Side-chain substitutions in a nanobody modelled against a GFA family protein

The target was a GFA family protein from Rhizobium rosettiformans, and the sequence used may represent a single domain of it.

Target sequence: MTKLSELQGVRRLRGGCMCGAVAYEITDRFLYAMNCHCSKCRRTTGSAFKPIAGVAVEDFAVTAGSEALFRHGDPEGIHDMHCRTCGSLIYSWIAENGSVKVHVPMGTLSDPPSMKPSMHIFVGSKASWYEILDDLPQFEEFPD

The binder was a 112-residue nanobody (VHH), numbered sequentially along its chain.

Starting sequence: EVQLVESGGGLVQAGGSLRLSCVASGIISSSHPIAWYRQPPGNERDWVATIFFKVASYADSVKGRFTVSRDNAKNTLYLQMNSLEPEDTATYYCWDYQNEIWGQGTLVTVSS

Predicted starting complex, target first:
């Protein structure tokens, strides 16, 4: 795996859980950033939506506390990794169609990312008590 | 093997415009994001703009001045840069997330 510093000129962002047991780094080179309103994202975060940073697997690493991670979901497919101590969702493993992406809930970042969410997805499942007030594009499911 | 070649850089006065091109030697899927980054002299590469499907996103510093677009038939990504400022001086790179490759870069110098 090529380290971020070896890629020259792309900075690292730090993040972690609430209790400090789990820390990670990601490259400030997101595939995408979006707010997902699907029911799974709402339930796993307890929020109106999950603000997702999508990164290549090579751009993400748990830097401390990997033994404190708890997996929920399909080990071979899509699963969520939580801190077992404080419950924070740290990342989701998205294995589909022979490729893997990592989704990081942006609320766990300690450093400001360059890319901010640029769209809302799965708005067809949006919480009825939440109103989107920005002018970002909204999609009932995923953009095509 | 896919290669990316940026072009269109040069010297321009503040307030001017340039259009950069990034030509891919192979097919780039519209379902994967492709982006522009820039590296100011002596600094790290900063994200500028990404196009993912038809949704473009921009760094705050360039919103309203820069426009990214894609011509899938030509495997080309464009960056239209308007109202250029000296702070936009940098080497501009395109980045293909699918193939994990950078182009060679094209230098943009904005003089006051």

The site combined strand residues of the target, including L31, Y32, M34 and M119, with loops around V10, R29, E58 and M115 and the C-terminal stretch ending at D144. The nanobody approached it with its three complementarity-determining regions (CDRs) and part of its framework. All structures and effects on binding described here came from a prediction model, and none was measured in a laboratory. Each variant was made from, and compared with, the best design up to that point, termed the working design.

1. The CDR2 substitution F52L was predicted to be severely damaging. F52 had packed against Y32 and M34 of the target, whereas the leucine variant could not be placed with confidence. Leucine is also hydrophobic, so the loss suggested a need for the broad, flat face of an aromatic ring.

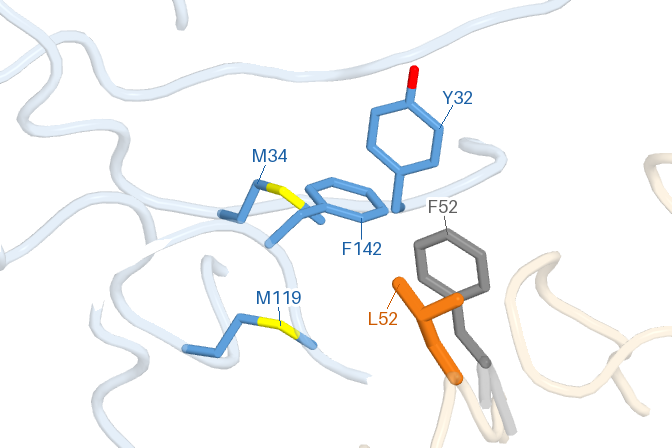
F52L is shown near target Y32, M34, M119 and F142, with the old side chain gray, the new one orange and target residues blue. Each close-up shows one of several predicted models, with close polar atoms joined by dashes; the text follows the consensus of the predictions, so the two can differ.

2. With F52V and F53V together in CDR2, the modelled interaction became much weaker. The two rings had covered adjoining patches of the target, F52 on Y32 and M34, and F53 on F142, P143 and D144. No reliable complex emerged with the valines, which were probably too short to reach these surfaces, although their separate effects could not be distinguished.

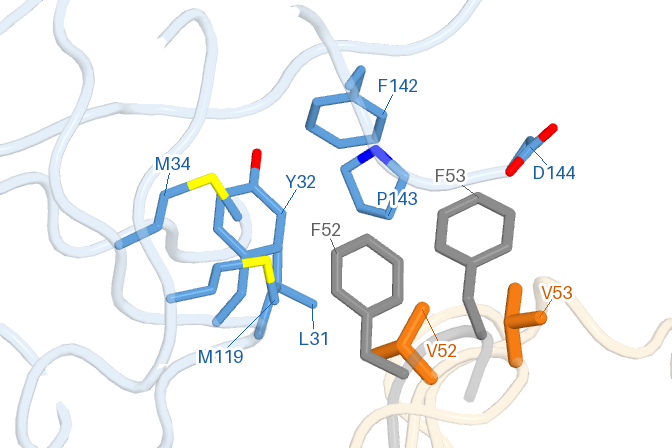
F52V and F53V are laid onto the earlier design's pose, with target Y32, M34, F142, P143 and D144 among the residues drawn.

3. Combining T50D in CDR2 with Y97M in CDR3 was predicted to be very harmful. T50 had rested on target M115, while Y97 had lain against R29, F30 and L31 and hydrogen-bonded to the F30 backbone. The variant's position was uncertain. Either a charge beside a nonpolar methionine or the loss of the tyrosine's ring and hydroxyl could have been responsible.

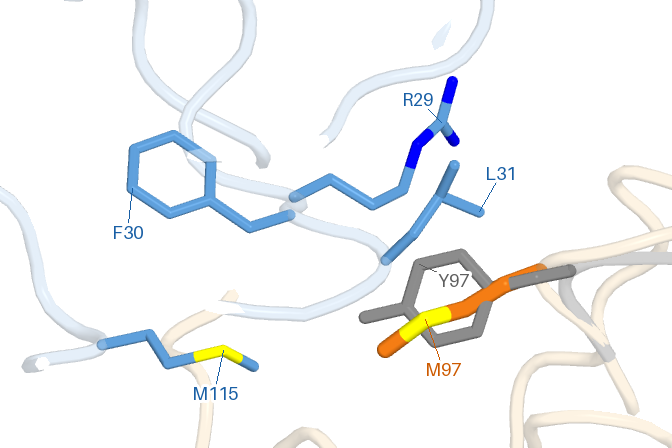
Y97M is laid onto the earlier design's pose beside target R29, F30, L31 and M115.

4. Pairing F53V in CDR2 with W95S in CDR3 greatly weakened the modelled interaction. F53 had met the target's last residues, F142 to D144, and W95 had packed on target R29. Aromatic rings often lie favorably along arginine side chains, which serine cannot do. With both rings removed at once and no dependable pose, neither loss could be singled out.

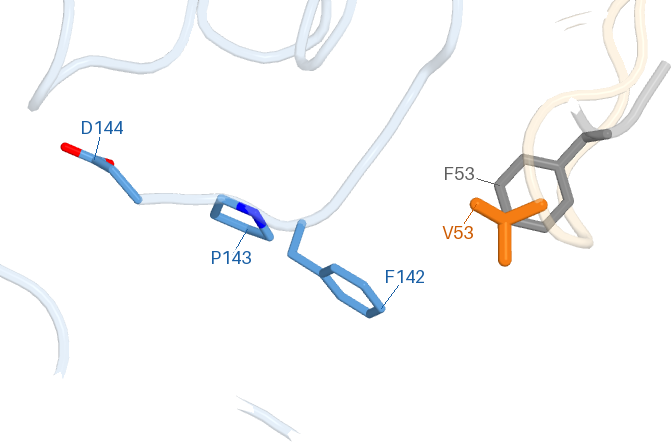
F53V is shown with target F142, P143 and D144.

5. On its own, the CDR2 substitution F53K was predicted to be highly damaging. Lysine could in principle have paired with target D144, but the model found no convincing arrangement for the complex. The phenylalanine's packing on that residue, F142 and P143 appeared to be worth more than a possible charge attraction.

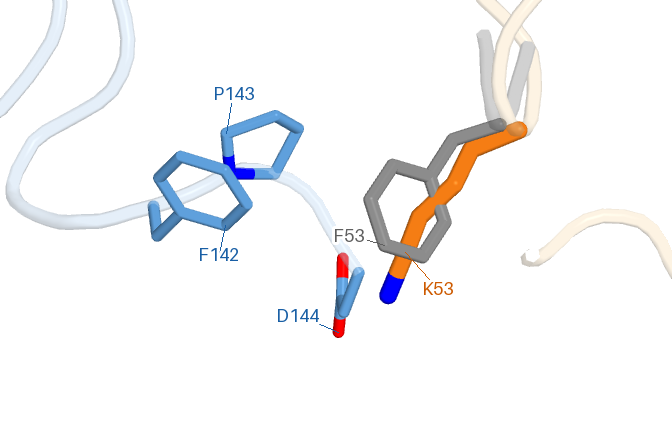
F53K is laid onto the earlier design's pose next to target F142, P143 and D144.

6. For S57Q, also in CDR2, the prediction was a much weaker interaction. S57 had only grazed target M115 and S118, yet the glutamine variant had no well-defined placement. Such slight contacts did not explain the result, although the longer side chain may have lacked room.

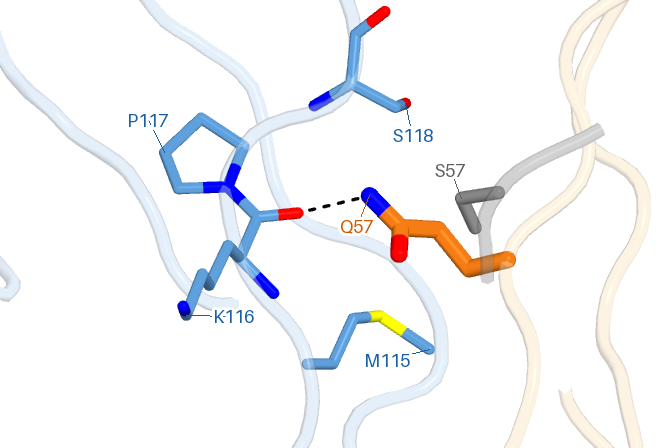
S57Q is shown beside target M115, K116, P117 and S118.

7. The CDR3 substitution Y97W was predicted to be harmful, though less so than the preceding changes. The tyrosine had packed on target R29, F30 and L31, and no trustworthy pose was obtained with tryptophan. An aromatic surface remained, but its greater bulk and the absence of a hydroxyl for the F30 backbone may have spoiled the fit.

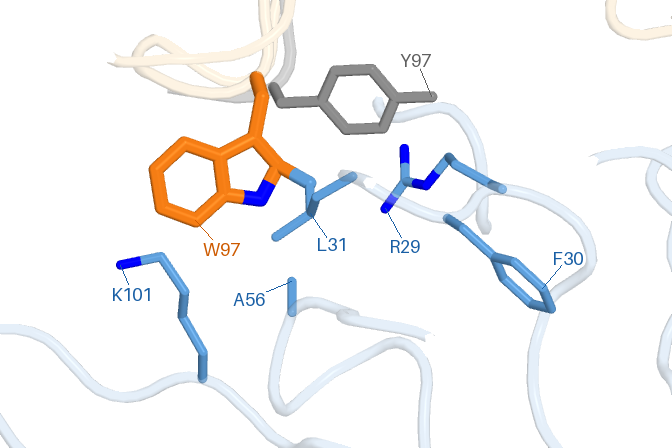
Y97W is shown among target R29, F30, L31, A56 and K101.

8. Introducing V55W in CDR2 alongside W95E in CDR3 was predicted to be strongly damaging. V55 had sat against target M119 and F139, and W95 against R29; the new complex could not be resolved. Tryptophan may have crowded the valine's site, or glutamate may have been a poor replacement for a ring despite its attraction to arginine.

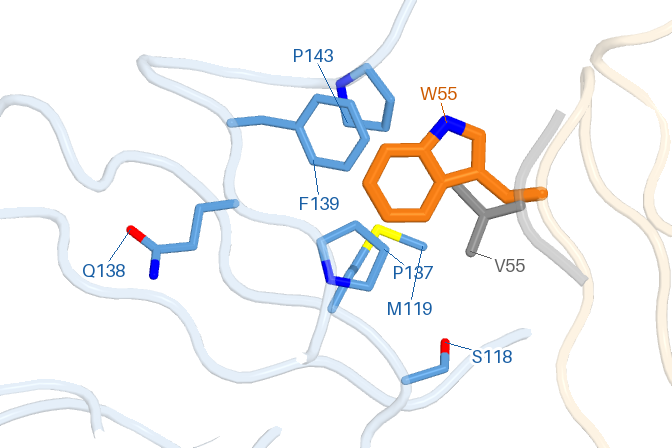
V55W is laid onto the earlier design's pose, with target S118, M119, P137 and F139 among the residues drawn.

9. With Y97I in CDR3, the modelled interaction weakened sharply. The tyrosine's contacts with target R29, F30 and L31 gave way to an uncertain placement. Isoleucine has neither a ring nor a hydrogen-bonding side chain, and its larger penalty relative to tryptophan suggested that aromatic character supplied part of what this position needed.

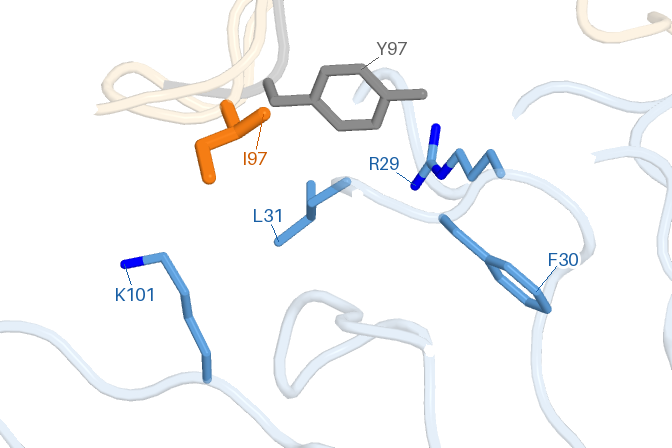
Y97I is shown with target R29, F30, L31 and K101.

10. The CDR3 charge reversal E100R was predicted to be highly advantageous. E100 had lain close to the similarly charged E58 of the target. R100 instead packed on E58 and formed salt bridges with target E6 and D59, although it also approached the positive R29. Replacing repulsion with attraction at this acidic patch was the likely benefit. In the framework, E44 and D46 gained salt bridges to target R11, and R45 hydrogen-bonded to the target's Q8 backbone. Packing was lost between binder E44, T50 and F52 and target G9, M115 and M34, respectively. This variant became the working design.

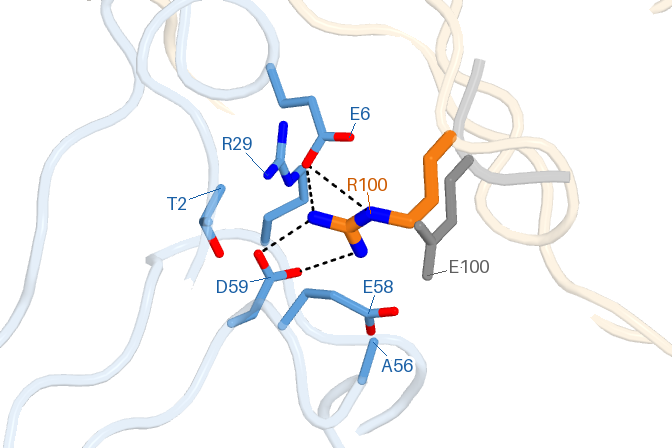
E100R is shown with target E6, R29, E58 and D59 among the surrounding residues.

11. F53K, repeated in the design carrying R100, was again predicted to be very harmful. Here the CDR2 phenylalanine had packed on target P143 and D144, and lysine once more left the binder without a credible pose. The improved charge pairing in CDR3 evidently could not compensate for losing this ring.

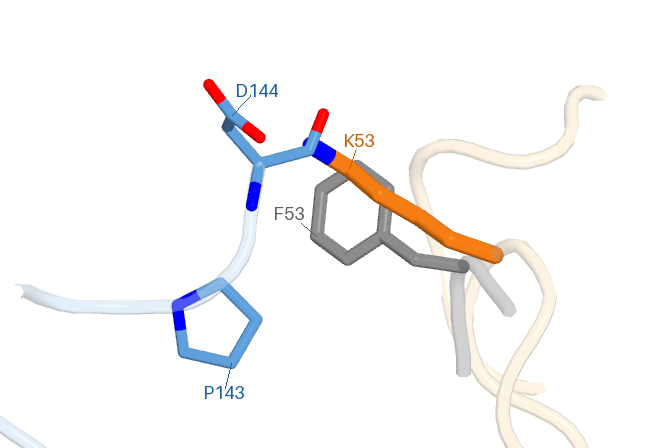
F53K is laid onto the earlier design's pose beside target P143 and D144.

12. When P33S in CDR1 was combined with F52Y in CDR2, the modelled interaction became stronger. S33 kept the proline's packing on target L31 and added a hydrogen bond to its backbone, which proline cannot donate. F52 had touched target Y32 and F142, whereas Y52 packed on Y32, M34, M119 and P143. Elsewhere, binder R45, T50 and Y97 gained packing on target G9, M115 and V55, respectively, while the E44 salt bridge to target R11 and the Y97 hydrogen bond to target F30 disappeared. Either the new backbone bond or the altered ring packing could have helped, and both substitutions entered the working design.

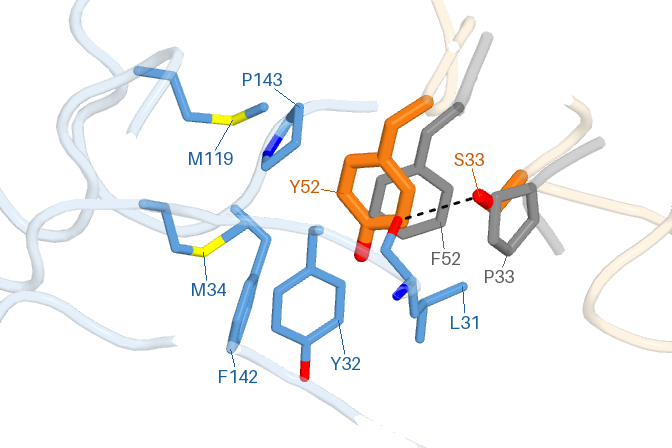
F52Y and P33S are shown with target L31, Y32, M34, M119, F142 and P143.

13. Y52N in CDR2 was predicted to be severely damaging. The tyrosine had spanned target Y32, M34, M119 and P143, but the asparagine variant did not settle into a reliable position. A short polar amide was presumably unable to cover this largely hydrophobic patch.

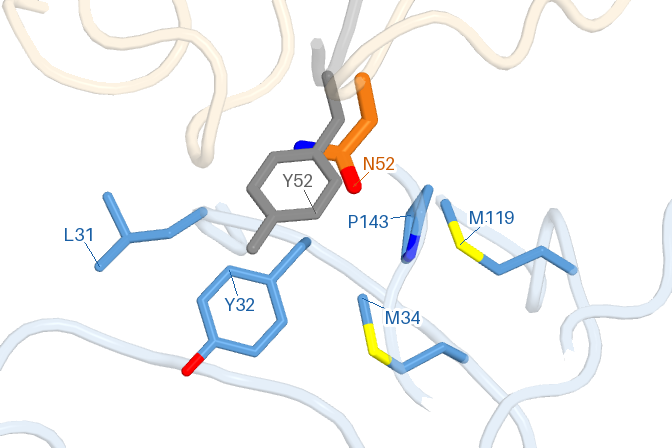
Y52N is shown near target L31, Y32, M34, M119 and P143.

14. Y52M likewise made the modelled interaction far weaker. Methionine is long and nonpolar, and so seemed chemically suited to the same target patch around Y32 and M34, yet its complex was also poorly defined. Together with the leucine result, this pointed to a preference for a ring beyond hydrophobicity alone.

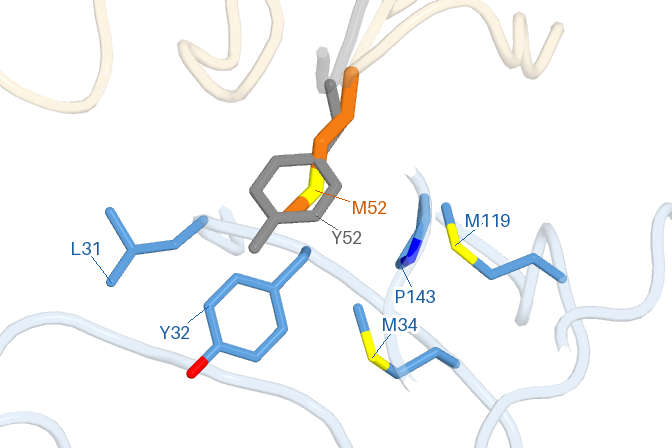
Y52M is shown against target L31, Y32, M34, M119 and P143.

15. The CDR2 substitution S57D was predicted to be tolerated, with essentially no change. Where serine had brushed target M115 and S118, aspartate packed on S118. Binder V55 gained contact with target P137, while binder R45 and W102 stopped packing on target Q8. Aspartate is shorter than glutamine, which may explain why it was accommodated. The working design retained S57.

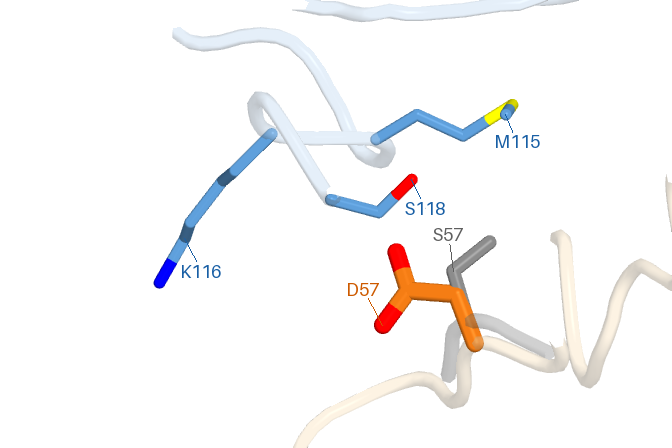
S57D is shown beside target M115, K116 and S118.

16. Making Y52E in CDR2 together with R100I in CDR3 was predicted to be extremely harmful, and no secure pose remained. Glutamate replaced the ring that had lain on target Y32, M34, M119 and P143. Isoleucine removed the charge that had paired with target D59 next to E58, although it also ended the like-charge approach to R29. Both substitutions plausibly contributed, in unknown proportions.

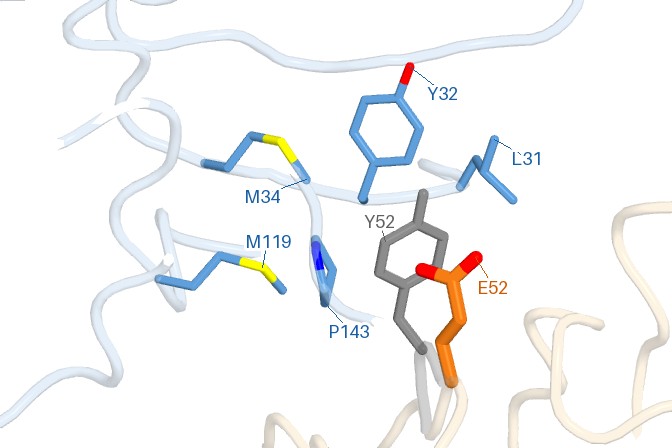
Y52E is laid onto the earlier design's pose near target L31, Y32, M34, M119 and P143.

17. The CDR1 substitution S30K was predicted to be helpful. S30 had made no consistent contact with the target, whereas K30 reached and packed on the terminal D144. A long, positive side chain would be expected to suit this acidic chain end, although no salt bridge was seen. Binder F53 also regained target F142, and binder Y97 lost contact with target V55. K30 was carried into the working design.

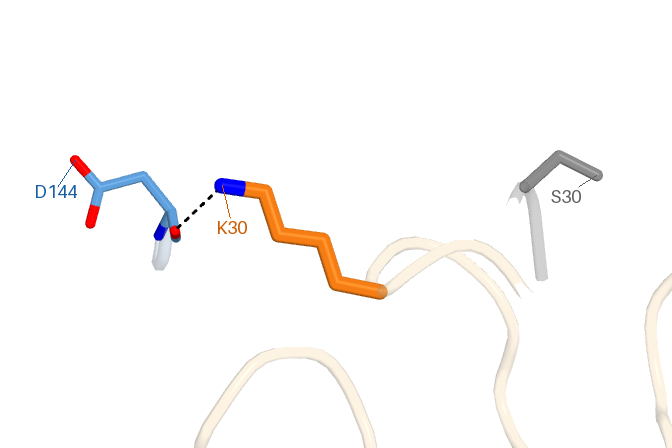
S30K is shown with target D144, with the old binder laid onto the new pose.

The best design overall carried S30K, P33S, F52Y and E100R. Its interface was modelled with confidence, and its predicted interaction was much stronger than that of the starting nanobody.

Final sequence: EVQLVESGGGLVQAGGSLRLSCVASGIISKSHSIAWYRQPPGNERDWVATIYFKVASYADSVKGRFTVSRDNAKNTLYLQMNSLEPEDTATYYCWDYQNRIWGQGTLVTVSS

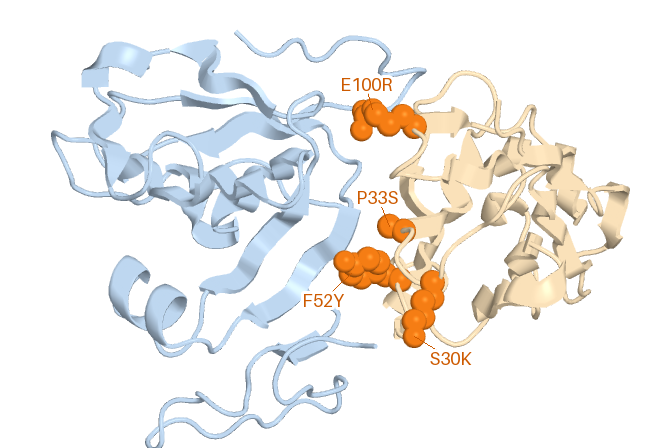
The whole final complex is shown with the target pale blue, the binder pale orange and side chains that differ from the start as orange spheres.

For this target, the predictions favored an aromatic core. Binder position 52 suited phenylalanine or tyrosine against target Y32, and position 53 suited phenylalanine against target F142 to D144. Tyrosine was preferred at position 97, where it finally packed on target R29, F30, L31 and A56 and hydrogen-bonded to D59 and the A56 backbone. Binder W95 on target R29, T50 on M115 and V55 on M119 and F139 were retained, but had been changed only in pairs, so their individual importance remained uncertain. The framework contacts, including binder R45 on target Q8 to V10, W47 on S114 and M115, and D60 with K116, were never tested by substitution.

Around this core, the predictions favored positive side chains facing acidic target residues: arginine at position 100 near E58 and D59, and lysine at position 30 near D144. Serine at position 33, bonded to the target's L31 backbone, was favored in combination with Y52. They argued against nonaromatic residues at positions 52, 53 and 97, tryptophan at 97, glutamine at 57 and a negative charge at 100. Added positive charge was predicted to help where it replaced a repulsion or made a new contact, and to harm where it displaced a packed ring.